Scientist: The target is the DUF4145 domain-containing protein from Enterobacteriaceae.

Target sequence: MNFYVFMNVAQFDVVPDSMIQIMSTTDNIGAVLRSHLICEQLAEAWVCGICNNENVFGTADDRVKIECNAKLKVARNLGLPIPLYNAMKRLNTLRNLFAHTHQADISDNVIASITDNIRSMSPDRTLVGLADPEIEIYDEDGSVQGRHLFSSTATPGRIKLAVLTAEIIRHTVQKAQEINTARSIADFTMR

Starting minibinder: MRRKLTEEEKELLKRFFEAFLTGTPNKELAEEFLKSVKEKGGLKVYVIRMKINGEDLYAIFAEED

In silico complex, binder last:
Amino acid sequence: MNFYVFMNVAQFDVVPDSMIQIMSTTDNIGAVLRSHLICEQLAEAWVCGICNNENVFGTADDRVKIECNAKLKVARNLGLPIPLYNAMKRLNTLRNLFAHTHQADISDNVIASITDNIRSMSPDRTLVGLADPEIEIYDEDGSVQGRHLFSSTATPGRIKLAVLTAEIIRHTVQKAQEINTARSIADFTMR
Amino acid sequence: MRRKLTEEEKELLKRFFEAFLTGTPNKELAEEFLKSVKEKGGLKVYVIRMKINGEDLYAIFAEED
Repeated sequence: MNFYVFMNVAQFDVVPDSMIQIMSTTDNIGAVLRSHLICEQLAEAWVCGICNNENVFGTADDRVKIECNAKLKVARNLGLPIPLYNAMKRLNTLRNLFAHTHQADISDNVIASITDNIRSMSPDRTLVGLADPEIEIYDEDGSVQGRHLFSSTATPGRIKLAVLTAEIIRHTVQKAQEINTARSIADFTMR
Repeated sequence: MRRKLTEEEKELLKRFFEAFLTGTPNKELAEEFLKSVKEKGGLKVYVIRMKINGEDLYAIFAEED
């Protein structure tokens, strides 16, 4: 793994802006599309980082057109952890469902599947670890509206998805950094 | 109707999220952001706190609409 190549291909200088858009929207379709785009870019970045080649999928002027599922399989075969592969694949399936139906609901089954995969990766190092975390909700007047478990139906599916997308990003970056060679960059430009 | 995040609030969220991605403790940033949100109002906010490696790590989501 070359961590510089990974971070550059992932477009990590703009990932925080994309996450703010996911975190600030009430649009389920927008949240799913943006979460999926981040995951697809992470899978591409993983492949490029492992191969030490920013251009595995072509240059800006001459892109190689490959479907997301194919990129995910290549990333898996190049050592992307299976739980991350499974989580990203579930997001791609959800995006496809939203593109082909009138569905705008983020199903509990999708959330549960992604959550179980995240929990299987070092449970003491996840937001959704062994215990179901509490979410505290503040209303527009600054008062506490309530406290609910992450798994509660009172927690919107898009908020659950935003948490899980953040976890996918964090774990993918940390795994890429762990695999990186001794020639890895000591200083990362984190935005 | 909900307000927009200020540029200062957006910058705090970016630094907060960057700390989250590296596993850096972000409690002070989270409390600074929450103080601003509570004082100004106009946003709906979701706060998740958990321990990672013995440190408090926060995820905060603020809906502007």

Every structure and outcome here is a computed prediction, not a laboratory measurement.

What does V47→R/A59→L/F61→Y do to the binder?

Colleague: It is predicted to strengthen binding greatly, and becomes the running best. On the binder's first strand, V47 lay against target Y138. R47 keeps the backbone hydrogen bond to target E136 and adds salt bridges to E134 and E136, an acidic pair suited to arginine. On the second strand, residue 61 stays against target M23 but trades I159, A162 and V163 for P16, M19 and I20, while L59 only grazes A166. The pose shifts too, so no single change can take the credit.

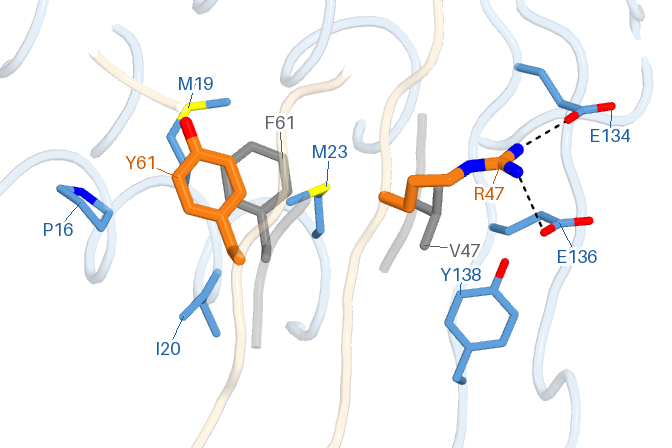
V47→R/F61→Y near target E134, E136, M19 and M23, with the old binder overlaid on the new pose, old side chains gray, new ones orange and target residues blue. Each close-up shows one of several predicted models, with close polar atoms joined by dashes; a bond that most other predictions lack is treated as absent in the text.

Scientist: What about F20→Y in the first helix?

Colleague: Predicted binding strengthens, so this is the new running best. The ring still rests on target A166 and R170, and the added hydroxyl allows a hydrogen bond to E167. That plausibly explains the gain, though the pose moves again and binder K14 recovers a salt bridge to target D17.

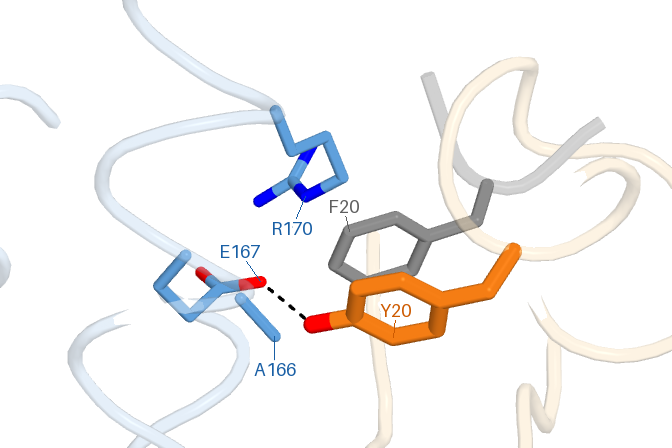
F20→Y beside target A166, E167 and R170.

Scientist: And E18→K/L34→I?

Colleague: The pair is predicted to strengthen binding and joins the running best. Residue 18 only brushes target P16 before and after, and residue 34, in the second helix, stays against target Y138. Binder T22 gains target F12 while K14 loses I20, but the contacts offer no clear explanation.

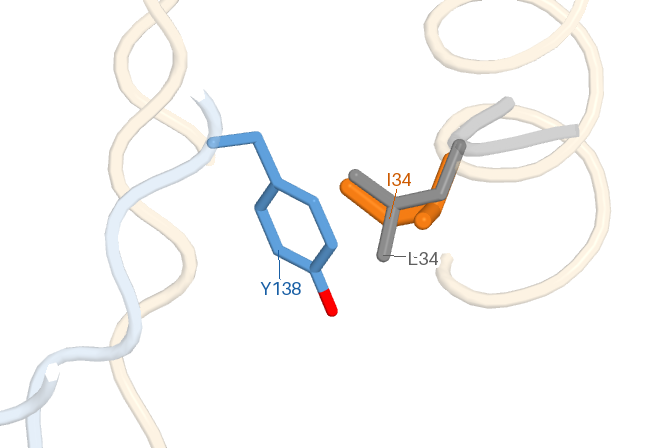
L34→I beside target Y138.

Scientist: How does F17→T/R47→Q fare?

Colleague: Binding is predicted to weaken sharply, and the pair is dropped. No reliable pose emerges, so I can only reason from the old contacts. Binder F17 covers target P16, M19, I20 and M23, a hydrophobic patch that small, polar threonine would fill poorly. Glutamine lacks R47's charge for target E136. Either loss could matter.

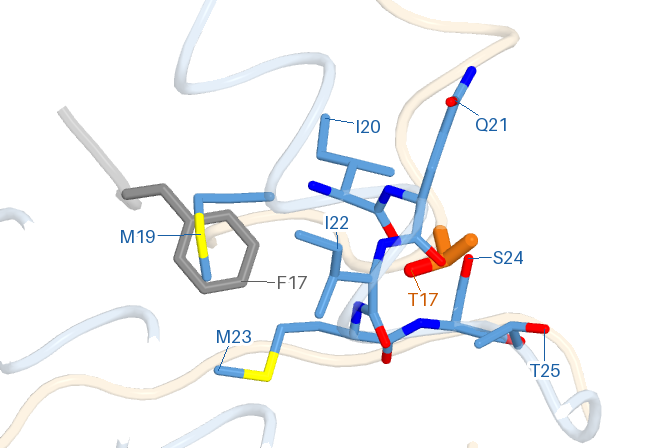
F17→T near target M19, I20 and M23, overlaid on the earlier pose.

Scientist: What happens in the round with K44→F/Y46→L?

Colleague: A large weakening of binding is predicted, so neither stays. Loop residue 44 goes from skimming the target to resting on I137. On the strand, L46 touches the same target I135, I137 and I159 as Y46, perhaps less fully. Binder Y61, which by now sits by target R158, loses that packing and a hydrogen bond to the I22 backbone.

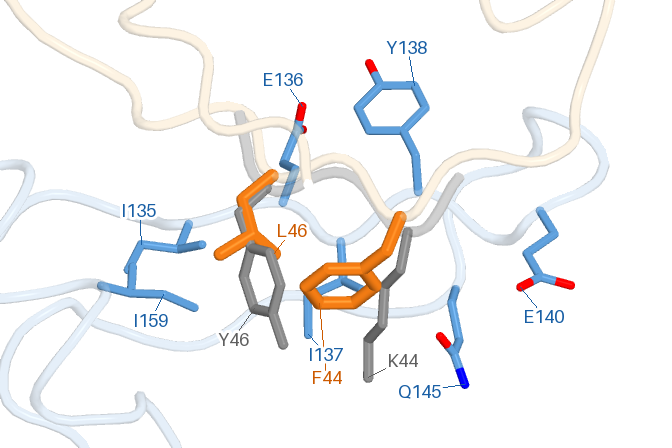
K44→F/Y46→L near target I135, I137 and I159.

Scientist: And L21→I/R49→K/I60→A?

Colleague: These are predicted to weaken binding, and the running best stands. In the first helix, I21 keeps target F12 and I169 but exchanges A166 for R170, V173 and a backbone-mediated hydrogen bond with Q174. K49 retains the strand pairing with target E134 but loses R49's salt bridge, a possible cost despite the unchanged charge. Residue 60 hardly reaches target M23 either way.

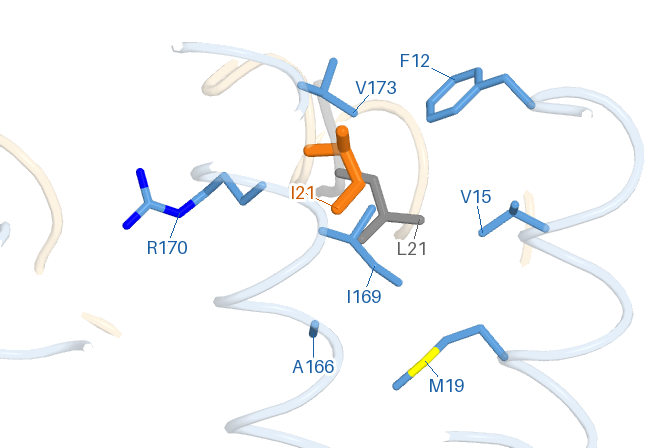
L21→I among target F12, A166, I169, R170 and V173.

Scientist: What does G41→R do on its own?

Colleague: It is predicted to weaken binding severely, with no dependable pose, and is discarded. Binder G41 scarcely touches target E140, but its neighbor G42 makes a backbone hydrogen bond there. Glycine may permit a loop shape that arginine cannot, whatever the attraction of a nearby acid.

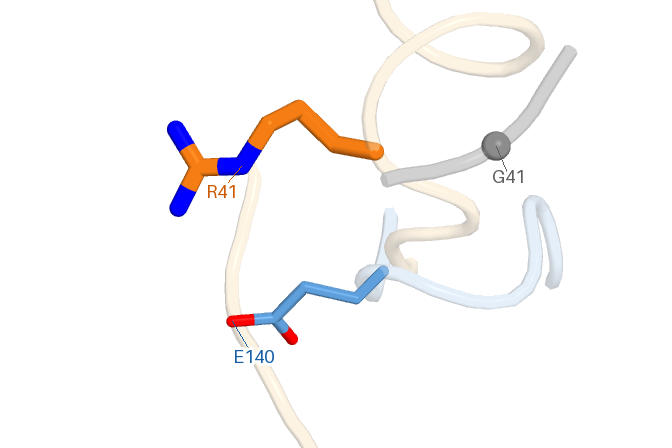
G41→R near target E140, overlaid on the earlier pose.

Scientist: And R47→S?

Colleague: Predicted binding is much weaker, so arginine stays. Serine preserves the backbone hydrogen bond to target E136 but loses the salt bridge and side-chain packing. The pose shifts, with binder F17 leaving target I20 and M23, and L21 leaving F12. This lone change suggests that arginine's charge and reach help seat the whole binder.

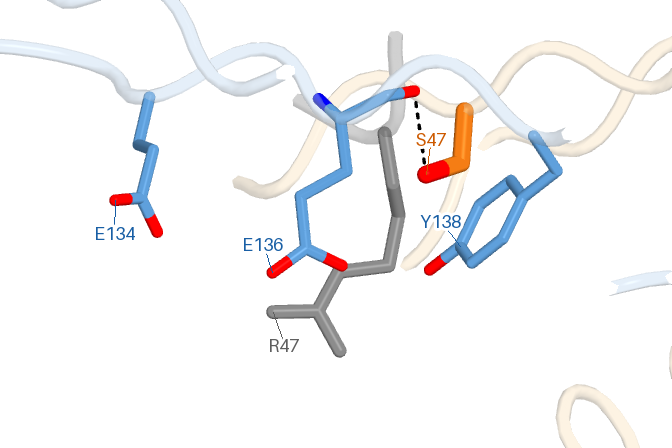
R47→S near target E134, E136 and Y138.

Scientist: What comes of K14→L/L21→M/E64→K?

Colleague: The prediction is far weaker binding, and the set is rejected. Leucine cannot keep binder K14's salt bridge to target D17. L21 sat against target F12, A166 and I169, and E64 paired its backbone with target S24. Without a trustworthy new pose, the cause stays open.

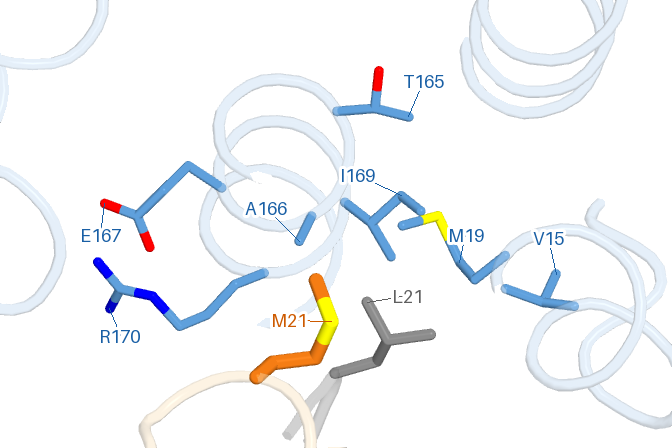
L21→M near target M19, A166 and I169.

Scientist: How about L5→W, in the opening loop?

Colleague: It is predicted to weaken binding and is not kept. Leucine barely reached target I20 and S24, whereas tryptophan lies against both, and binder K14 gains target P16 and I20. The contacts don't explain the loss, and added contact evidently need not help.

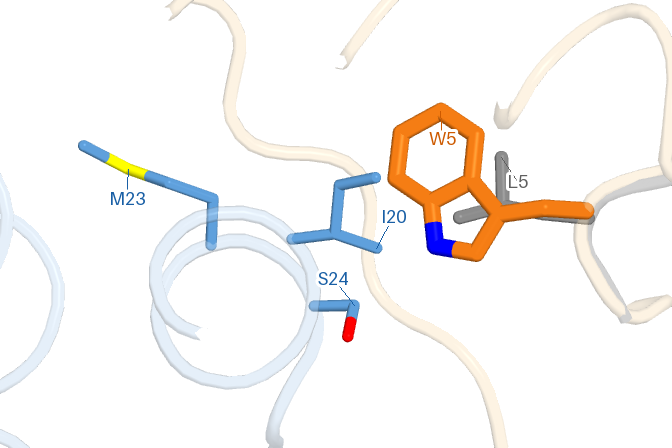
L5→W beside target I20, M23 and S24.

Scientist: And E63→N, near the binder's tail?

Colleague: Binding is expected to weaken greatly, so glutamate remains. E63 rests on target T26 and forms a salt bridge with R158. Shorter, neutral asparagine cannot supply that charge pair, a likely reason, although the variant has no convincing pose to inspect.

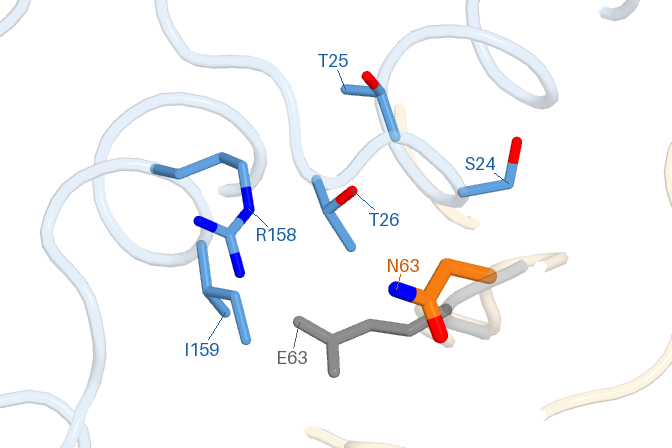
E63→N near target T26 and R158, overlaid on the earlier pose.

Scientist: What about L43→Y/K44→R?

Colleague: They are predicted to weaken binding substantially and are set aside. Both original loop residues only skirt the target around Y138 and E140, and the variant's placement is uncertain. They lie between binder G42 and V45, which pair with the target backbone, so a disturbed loop is one possibility.

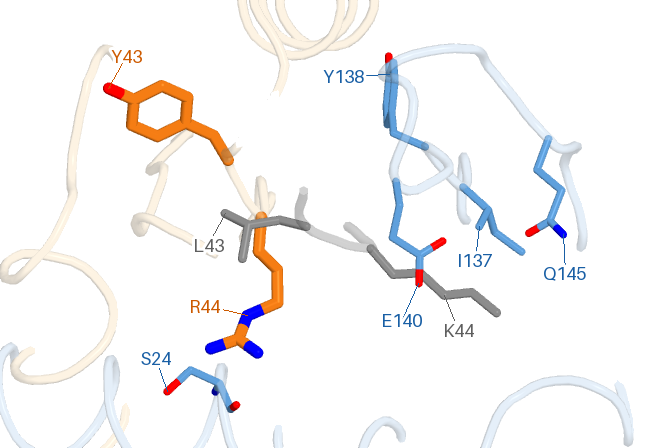
L43→Y/K44→R near target Y138, E140 and Q145, overlaid on the earlier pose.

Scientist: And the round with L21→Y/K44→Y?

Colleague: Much weaker binding is predicted, leaving the running best unchanged. No reliable pose results. Tyrosine may fit poorly where binder L21 nestles among target F12, A166 and I169, but it also replaces K44 at the interface's edge, and the effects can't be separated.

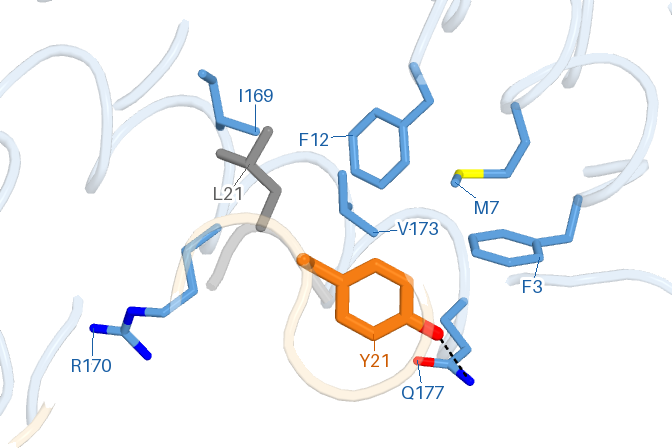
L21→Y near target F12, I169, R170 and V173.

Scientist: How does K10→E/L43→F/D65→E turn out?

Colleague: It is predicted to weaken binding heavily and goes no further. Binder K10, L43 and D65 only graze the target, at I20, the Y138 to E140 stretch and T26 respectively. With the new pose unresolved, those faint contacts explain little.

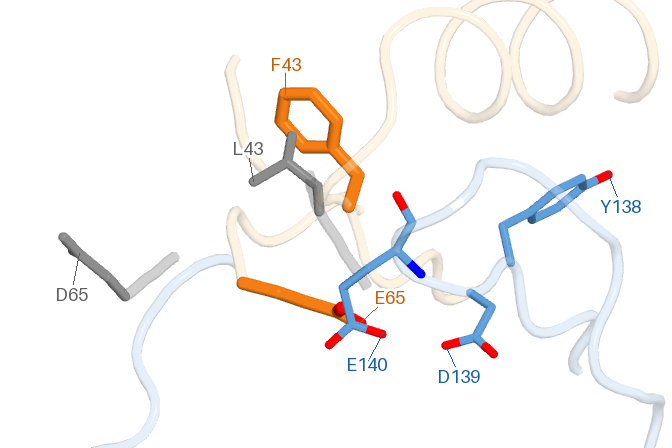
L43→F/D65→E, with target Y138, D139 and E140 drawn, overlaid on the earlier pose.

Scientist: And L13→M/L43→K?

Colleague: Predicted binding weakens steeply, without a credible pose, so both leucines stay. Binder L13 leans on target I20, and flexible methionine might do so less snugly. Lysine at 43 brings no evident benefit from target D139 and E140 nearby. L43 may support the binder's own fold, but it is never changed alone.

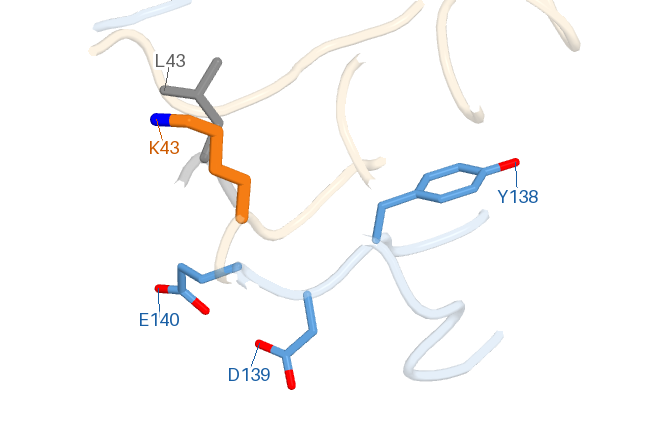
L43→K near target Y138, D139 and E140, overlaid on the earlier pose.

Scientist: What does K18→E/R47→V/Y61→F do?

Colleague: Restoring these starting residues is predicted to weaken binding greatly, so they aren't adopted. V47 returns to target Y138, giving up the E136 salt bridge. F61 still lies against target M23, I159 and A162, but lacks Y61's hydrogen bonds to R158 and the backbone of I22 and T25. E18 settles against target P16. The lost polar links are the likeliest cause, though their shares are unknown.

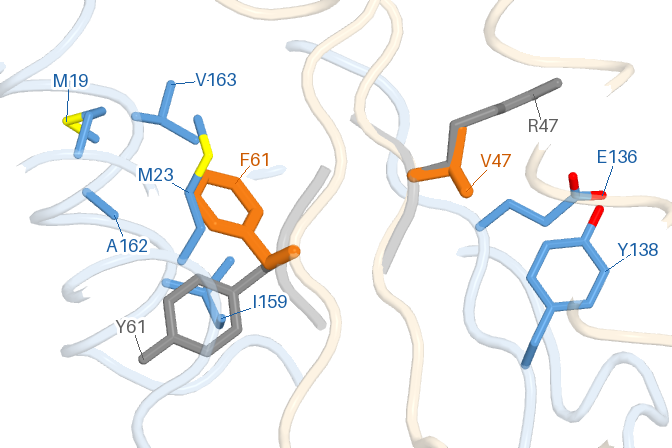
R47→V/Y61→F near target E136, Y138, M23, I159 and A162.

Scientist: Which design is best overall?

Colleague: The one from round three, carrying E18→K/F20→Y/L34→I/V47→R/A59→L/F61→Y. Its modelled interface is confident, and it is predicted to bind far more strongly than the start.

Final sequence: MRRKLTEEEKELLKRFFKAYLTGTPNKELAEEFIKSVKEKGGLKVYRIRMKINGEDLYLIYAEED

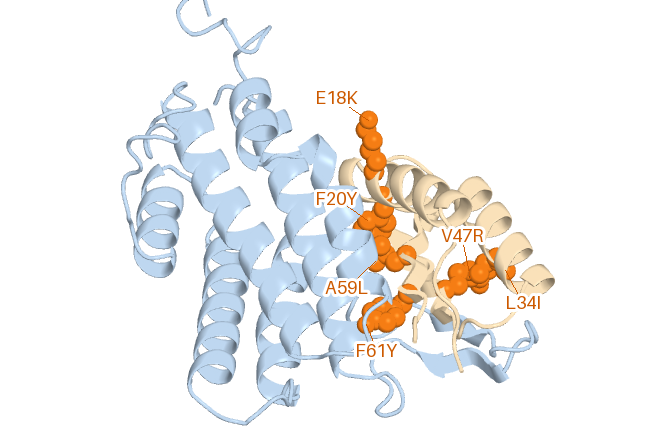
The final complex, with the target pale blue, the binder pale orange and side chains that differ from the start as orange spheres.

Scientist: So what does this target want from a binder?

Colleague: The predictions favor backbone pairing from binder G42, V45, R47 and R49 to target E140, Y138, E136 and E134, with arginines facing the acidic strand and Y46 covering its isoleucines. They favor hydrophobic L13, F17 and L21 against the target's helices, and tyrosines at 20 and 61 that combine packing with hydrogen bonds. At the edges, binder E63 complements target R158, and K14 complements D17.

Single changes give the firmest support to Y20, G41, R47 and E63, while most other preferences rest on combined changes. The predictions disfavor short, neutral replacements at 47 or 63, tryptophan at 5, and the changes tried in the loop from 41 to 44, even where it hardly touches the target.